Designing a minibinder against a phage head-tail adaptor protein

The most distinctive residue of this site is a helical valine near the N terminus of the target, a head-tail adaptor protein from unclassified Caudoviricetes. Nearby, strands carry a tryptophan and a cluster of positively charged side chains.

Target sequence: MTLSVGQLNRRLQFQEDVGGKDAAGDHVEDWRNTKRRWAAYRARSMRERMASQQVLRDSDTEFTVRDDTFTRAIAPETMRIIHRGQIFEIVGIQPTQDLEDGLVILASSRPDKRGARAPQE

Starting binder, 94 residues: SELYEILYDFIEALDNGEDPDKSFLDHLNKLDDVPVNDVDRKDRIITRLHSQYLEIMGSPGLSYKEKLEEVAEKAREAADELEEVAEADAAANN

Predicted complex (target, then binder):
Amino acid sequence: MTLSVGQLNRRLQFQEDVGGKDAAGDHVEDWRNTKRRWAAYRARSMRERMASQQVLRDSDTEFTVRDDTFTRAIAPETMRIIHRGQIFEIVGIQPTQDLEDGLVILASSRPDKRGARAPQE
Amino acid sequence: SELYEILYDFIEALDNGEDPDKSFLDHLNKLDDVPVNDVDRKDRIITRLHSQYLEIMGSPGLSYKEKLEEVAEKAREAADELEEVAEADAAANN
Repeated sequence: MTLSVGQLNRRLQFQEDVGGKDAAGDHVEDWRNTKRRWAAYRARSMRERMASQQVLRDSDTEFTVRDDTFTRAIAPETMRIIHRGQIFEIVGIQPTQDLEDGLVILASSRPDKRGARAPQE
Repeated sequence: SELYEILYDFIEALDNGEDPDKSFLDHLNKLDDVPVNDVDRKDRIITRLHSQYLEIMGSPGLSYKEKLEEVAEKAREAADELEEVAEADAAANN
């Protein structure tokens, strides 16, 4: 089964943290736009979240994207998603159960969006 | 330009009987991966084409052949607009 265009109707901007250390040795974030992908969106219910392993309980969102060289290489530790001006932290990535060419990105919406920079293109 | 060629490759894929949904998404991702100076204009063109595709393919009054012909028409229009984006980049770089 293949992902349809009707399912992939959300526009995601991926960002990568290319920051480094300051003079004190502390990490300074530097988020830069990488690639964009079309995705399906699904909010995870509270029941699903409570049934999940502890690390996945913070994920309130699933984005399903096509499996390609870029999406296979997504690194949750250094990448995040911007969708409709909202920052989503990537919690994990799973293959789709019934789709041959899809990946599910488990994400957590940030509760505090004040001061989040809009992605620059 | 590479943008123009990507959309005409999509049109050719439709003519060859390739799966429209898979081909469309593959080629939109290729468009997104081509760097341009006017990212916002490219984004608007791509987003509009995506909406047009959904509207056409979901139309109850068109045959499958008519749907593909209408999609190809919209892809050609988008290719012309994207060529303008690429020409502006070329002019700015010279």

The binder's second and third helices surround that valine, Val5, reach the target's Trp38, and set aspartates against its Arg11, Lys35, Arg36, Arg37 and Arg66. All structures and binding changes here are computed, not measured. Each round makes a substitution in the parent, meaning the best design so far.

Round 1 tries Leu25Asp in helix 2, where the leucine rests against the target's Val5, Leu8 and Arg66. Relative to the parent, it makes the predicted interaction far weaker. The aspartate forms a salt bridge with Arg66 but leaves Val5 and Leu8, while binder Asp26 loses its own bridge to Arg66. Hydrophobic packing seems to have been traded for a charge pair that a neighbor already supplied.

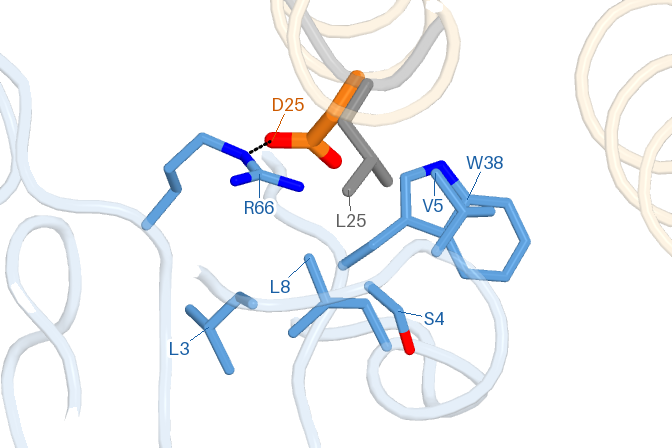
Leu25Asp, with the old side chain in gray, the new one in orange, and target residues including Val5, Leu8 and Arg66 in blue. In every panel, a dashed line is a polar contact in that particular model; the description keeps to bonds found in a majority of the models.

Round 2 tests Asn29Tyr, a turn further along, where the asparagine lies against the target's Arg37. In the model, this variant performs worse than the parent. The tyrosine adds contacts with target Trp38 and Arg66 and a hydrogen bond to the Trp38 backbone, but binder Leu28 comes off Trp38 and binder His50 off target Asn9. The bulky ring may disturb more than it adds.

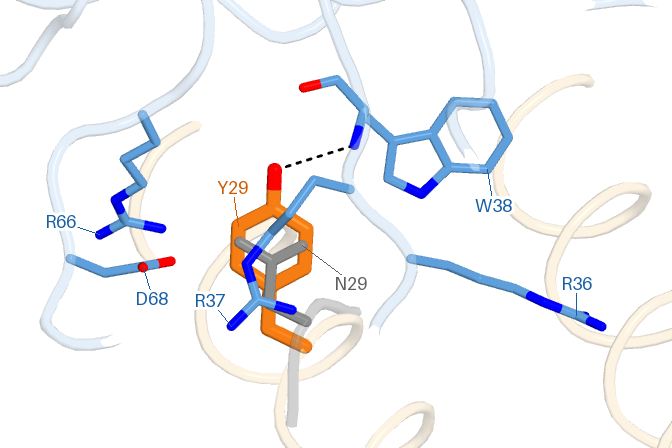
Asn29Tyr beside target Arg37, Trp38, Arg66 and Asp68.

Round 3 makes Asp9Glu in helix 1, at a residue with no lasting target contact. The predicted outcome is essentially no change. The glutamate does not engage the target either, as one might expect of a conservative swap away from the interface, and the starting design remains the parent.

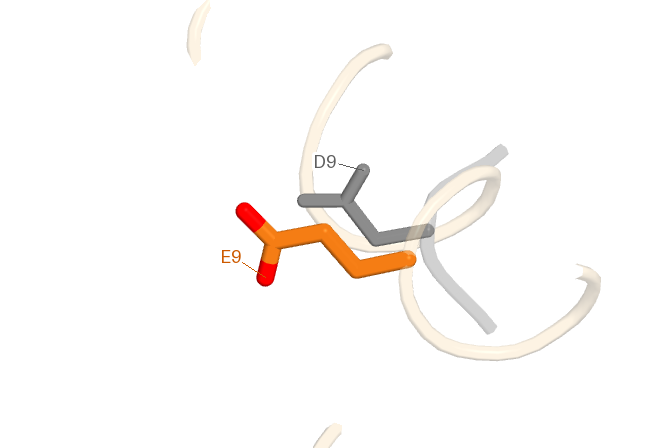
Asp9Glu, with no target residue near enough to be drawn.

Round 4 brings Leu54Gln to helix 3, where the leucine touches the target's Val5. Per the model, it probably does not alter affinity, and the leucine stays. Glutamine keeps the Val5 contact and also meets target Gly6, which suggests that a neutral polar side chain of similar size can do this job.

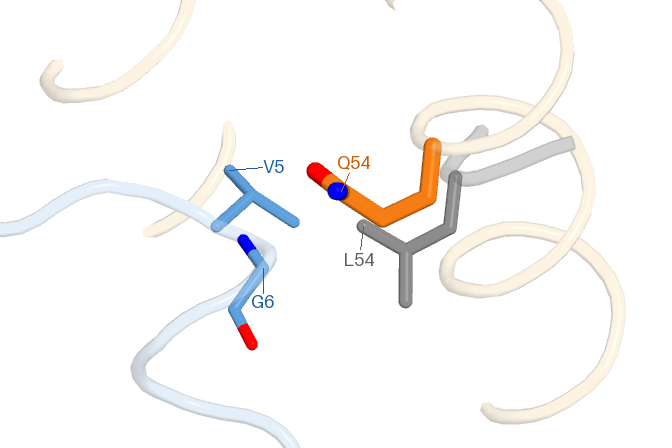
Leu54Gln next to target Val5 and Gly6.

Round 5 tries His50Arg in helix 3. The histidine sits against the target's Val5, Asn9 and Trp38 and hydrogen-bonds to the backbone of its Leu8. The substitution makes the predicted interaction stronger and is carried forward. Arginine preserves those contacts and adds a hydrogen bond to the Val5 backbone. Its long, flexible side chain ends in several hydrogen-bond donors, which probably lets it satisfy neighboring backbone carbonyls together.

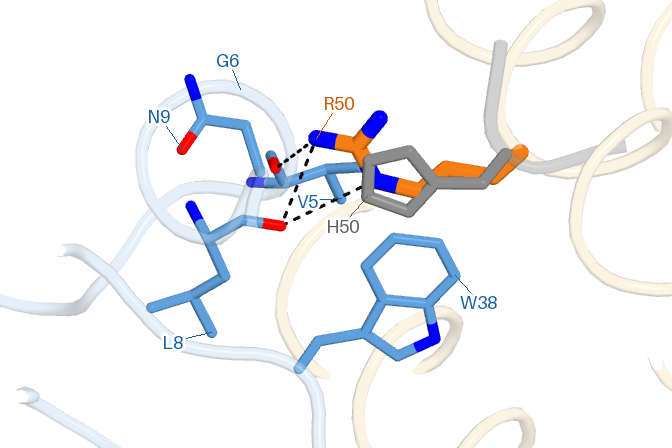
His50Arg among target Val5, Leu8, Asn9 and Trp38.

Round 6 tests Val39His in helix 3, where the valine only grazes the target's Arg36. The variant is predicted to perform worse than its new parent. Histidine finds no stable contact, and binder Asp21, across the interface, loses its hydrogen bond to the backbone of target Val5. That could reflect a shift in how the binder sits, though the local contacts do not show why.

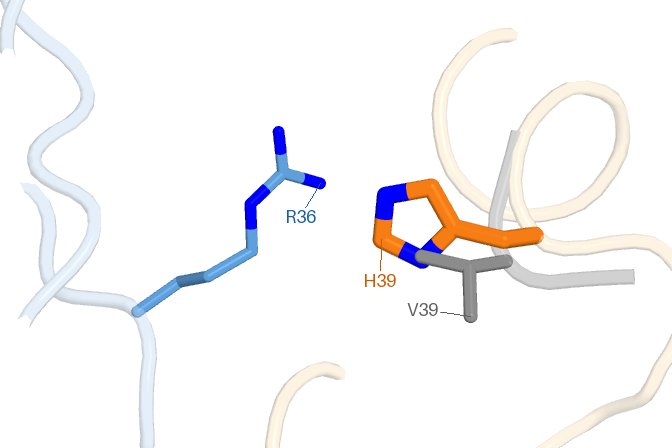
Val39His near target Arg36.

Round 7 makes Asp21Glu in helix 2. In the parent, this aspartate touches the target's Ser4 and Val5 and hydrogen-bonds to the Val5 backbone. The computed outcome is an improvement, so Glu21 joins Arg50 in the parent. Glutamate keeps the bond and packing at Val5 but leaves Ser4, and binder Thr47 now meets target Trp38. The extra methylene may allow the same hydrogen bond while the helices settle more comfortably.

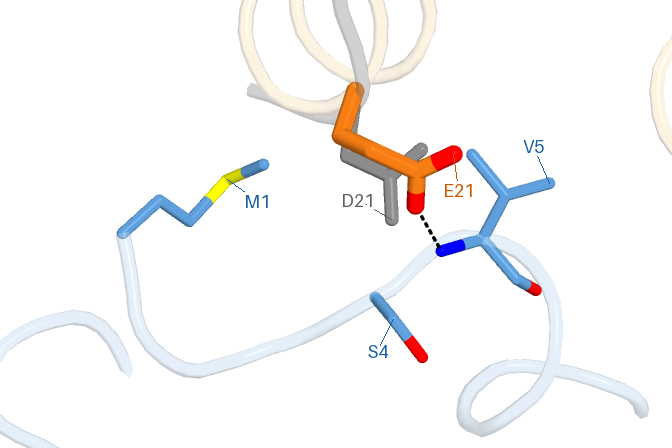
Asp21Glu with target Met1, Ser4 and Val5.

Round 8 tries Val39Phe, again replacing the valine that brushes the target's Arg36. Per the model, it probably lowers affinity. The phenyl ring does lie against Arg36, but binder Thr47 loses its contact with target Trp38. Both larger residues tried here cost a contact elsewhere, so a ring at this spot may nudge the binder out of position.

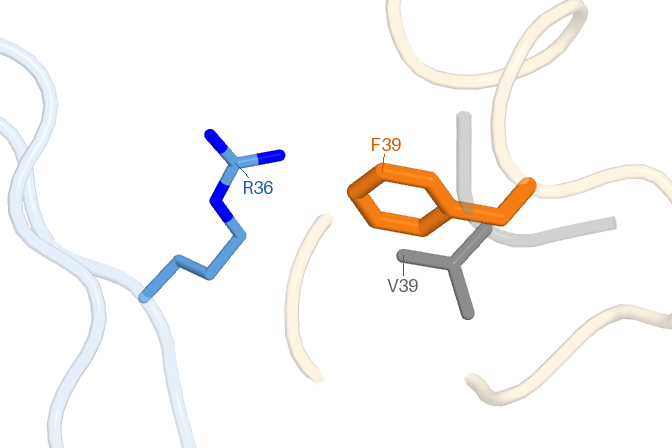
Val39Phe near target Arg36.

Round 9 tests Leu25Met. In the current parent, the leucine nestles among the target's Ser4, Val5, Leu8 and Arg66. The substitution makes the modelled interaction weaker. Methionine holds on to Val5 and Leu8 and reaches target Trp38, but leaves Ser4 and Arg66. Binder Thr47 and Leu54 also lose touch with target Trp38 and Gly6, respectively. Being hydrophobic is apparently not enough, and leucine's branched shape probably matters.

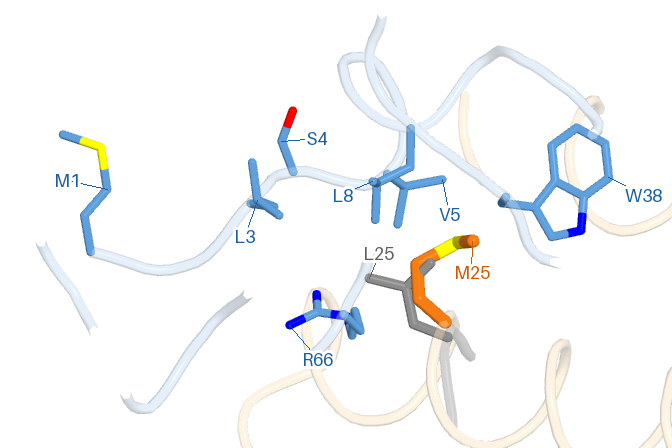
Leu25Met amid target Ser4, Val5, Leu8, Trp38 and Arg66.

Round 10 makes Asp33Asn in helix 2, where the aspartate lies along the target's Lys35 and forms salt bridges with both Lys35 and Arg37. In the prediction, the variant performs far worse than the parent. Asparagine still touches Lys35 and gains a hydrogen bond to the backbone of target Arg36, but the salt bridges are gone. Since the two side chains are nearly the same size, the lost charge is the likely cause.

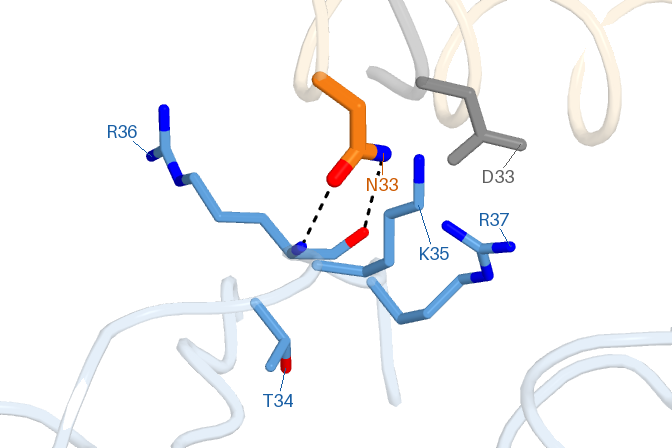
Asp33Asn alongside target Lys35, Arg36 and Arg37.

Round 11 tries Leu28Met in helix 2, where the leucine now makes only glancing contact with the target's Trp38. The predicted result is an improvement, and Met28 is kept along with Glu21 and Arg50. The methionine has no persistent target contact of its own, although binder Asp43 gains packing against target Arg36. The benefit may be indirect, and the contacts do not really explain it.

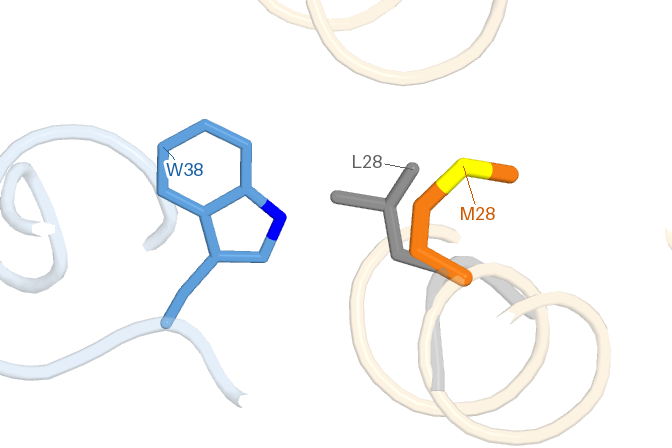
Leu28Met near target Trp38.

Round 12 tests Thr47His in helix 3, where the threonine leans on the target's Trp38. According to the model, it probably lowers affinity sharply. Histidine still meets Trp38, but binder Asn29 loses a hydrogen bond to target Asp68, and target Arg36 loses its salt bridge with binder Asp40 and its packing with binder Asp43. A ring in place of the small threonine may wedge this part of the interface apart.

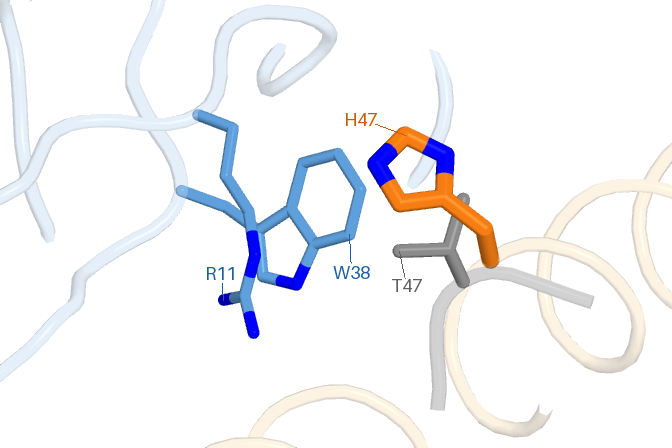
Thr47His with target Arg11 and Trp38.

Round 13 makes Asp43Glu in helix 3, where the aspartate pairs with the target's Arg11 and Arg36 and also packs against the latter. The predicted interaction is neither stronger nor weaker, so Asp43 stays. Glutamate reproduces those contacts, while a few others slip, including the salt bridge from binder Asp40 to Arg36. The flexible arginines can apparently accommodate an acid of either length.

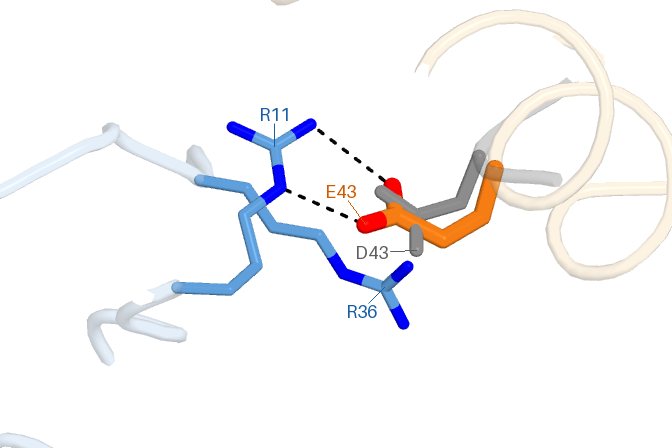
Asp43Glu beside target Arg11 and Arg36.

Round 14 tries Leu25Phe. Besides touching the target's Ser4, Val5, Leu8 and Arg66, the leucine now hydrogen-bonds to Arg66 through its own backbone. The variant is predicted to perform far worse than the parent. Phenylalanine touches the same residues but lacks that bond, and binder Asp40 and Asp43 each give up a contact with target Arg36. The ring is probably too large for the space, and leucine has now outdone a charged, a flexible and an aromatic replacement.

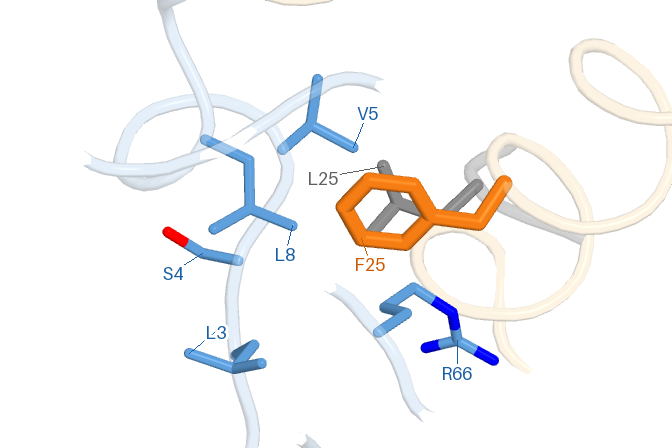
Leu25Phe among target Ser4, Val5, Leu8 and Arg66.

Round 15 tests Leu54Glu, where the parent's leucine covers the target's Val5 and Gly6. The computed outcome is a large loss. Glutamate still touches Val5 and even hydrogen-bonds to the Gly6 backbone. The similarly shaped glutamine was tolerated in an earlier parent, so charge is the likely problem: stripping water from a carboxylate beside a valine may cost more than the new bond returns.

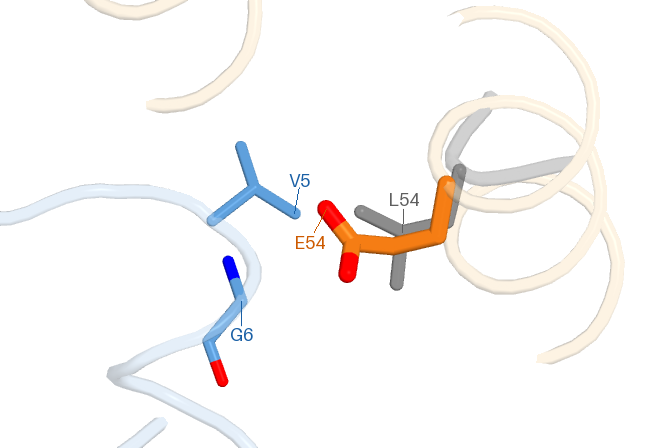
Leu54Glu next to target Val5 and Gly6.

Round 16 makes Arg50Tyr. The arginine bonds to the backbone of the target's Val5 and Leu8 and lies against its Val5, Asn9 and Trp38. Per the model, the substitution probably cuts affinity substantially. Tyrosine retains the backbone bonds but loses Asn9, and binder Leu25, Asn29 and Asp40 each lose a target contact. Those hydrogen bonds alone therefore seem insufficient, and a rigid ring may make them only at the expense of the surrounding fit.

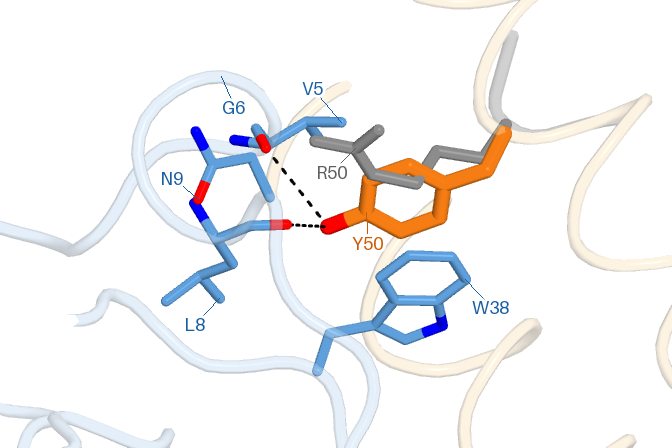
Arg50Tyr among target Val5, Leu8, Asn9 and Trp38.

Round 17 tries Phe24Gln in helix 2, where the phenyl ring rests on the target's Val5. Relative to the parent, it makes the predicted interaction much weaker. Glutamine has no consistent target contact, and the hydrogen bond from binder Glu21 moves along the target backbone from Val5 to Gly6, among other shifts. Removing nonpolar cover from the valine probably unsettles the residues around it.

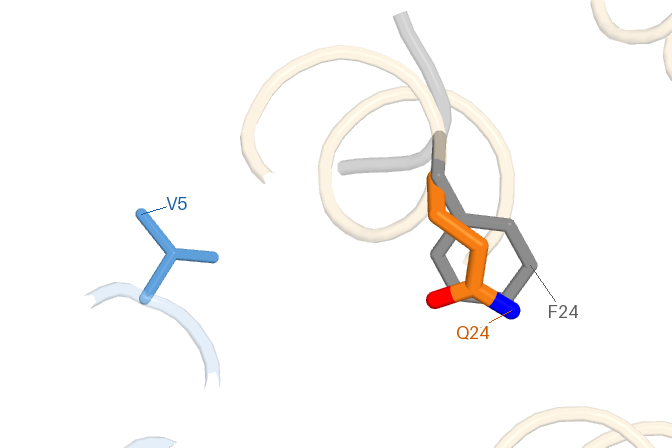
Phe24Gln near target Val5.

Round 18 tests Phe24Ile, replacing the same ring on the target's Val5. In the model, this variant performs on par with the parent, which keeps Phe24. Isoleucine only skims Val5, while binder Met28 picks up target Trp38 and some packing is lost elsewhere. Hydrophobic character seems to count for more here than aromaticity.

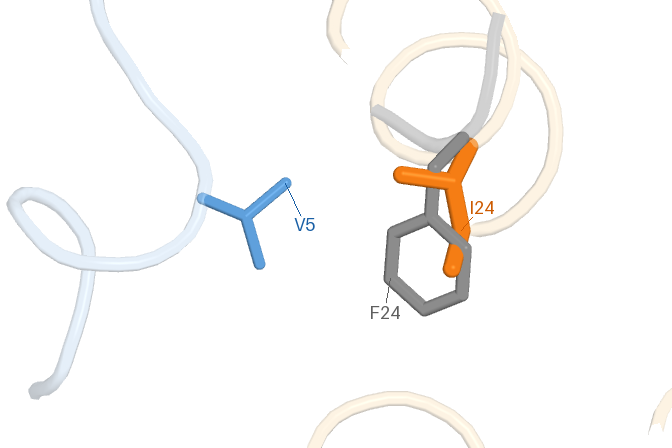
Phe24Ile near target Val5.

Round 19 makes Phe24Lys, again at the phenylalanine that contacts the target's Val5. The predicted outcome is a loss. Lysine does lie against Val5, and binder Met28 gains contacts with target Val5 and Trp38. Its methylene chain may partly stand in for the ring, which would explain a milder drop than with glutamine, but its charged tip probably suits this nonpolar spot poorly.

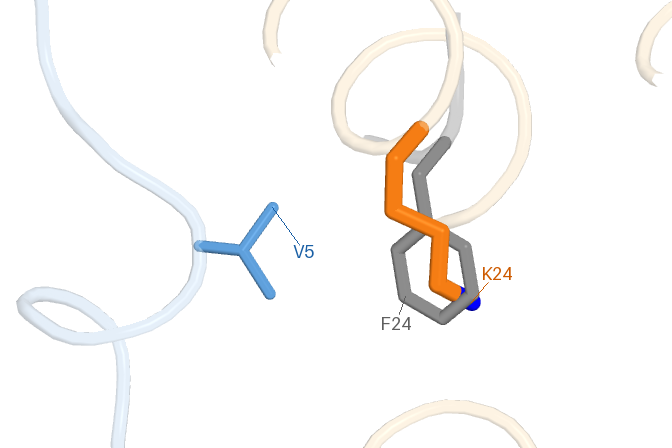
Phe24Lys near target Val5.

The best design overall is the one from round 11, carrying Asp21Glu, Leu28Met and His50Arg. It is predicted to engage the target far better than the starting design, and its interface is modelled with confidence.

Final sequence: SELYEILYDFIEALDNGEDPEKSFLDHMNKLDDVPVNDVDRKDRIITRLRSQYLEIMGSPGLSYKEKLEEVAEKAREAADELEEVAEADAAANN

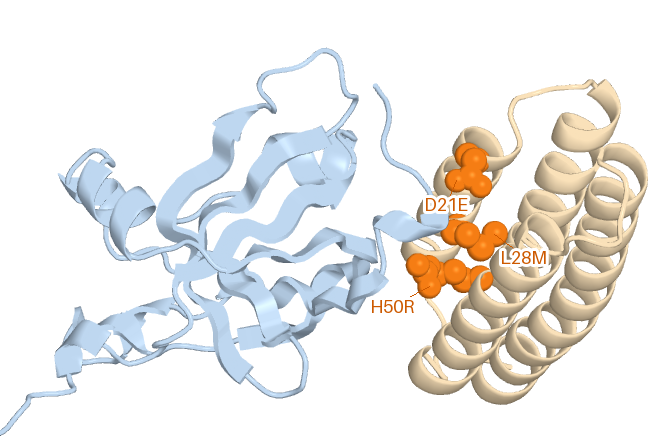
The whole final complex, with the target in pale blue, the binder in pale orange, and the side chains from Asp21Glu, Leu28Met and His50Arg as orange spheres.

The predictions favor a binder that encloses the target's Val5 in close-fitting, mostly nonpolar side chains, here Phe24, Leu25, Tyr53 and Leu54. Binder position 25 is the strictest of those tested, preferring leucine to every alternative tried. Position 24 accepts phenylalanine or isoleucine, and position 54 leucine or neutral glutamine. Around that patch, the model prefers long, flexible side chains that hydrogen-bond to the target backbone, namely glutamate at binder position 21 and arginine at 50. It also favors methionine at 28, for reasons that remain unclear.

Opposite the target's basic residues, the favored design carries acids at positions 26, 32, 33, 40 and 43. The charge at 33 looks especially important, while 43 takes either aspartate or glutamate. The predictions argue against neutralizing binder Asp33, putting an acid at 25 or 54, placing a polar or charged residue at 24, or introducing rings at 25, 29, 39, 47 or 50. Several of those substitutions gain a contact and still fare worse, so what the model appears to reward is a side chain that fits without displacing its neighbors.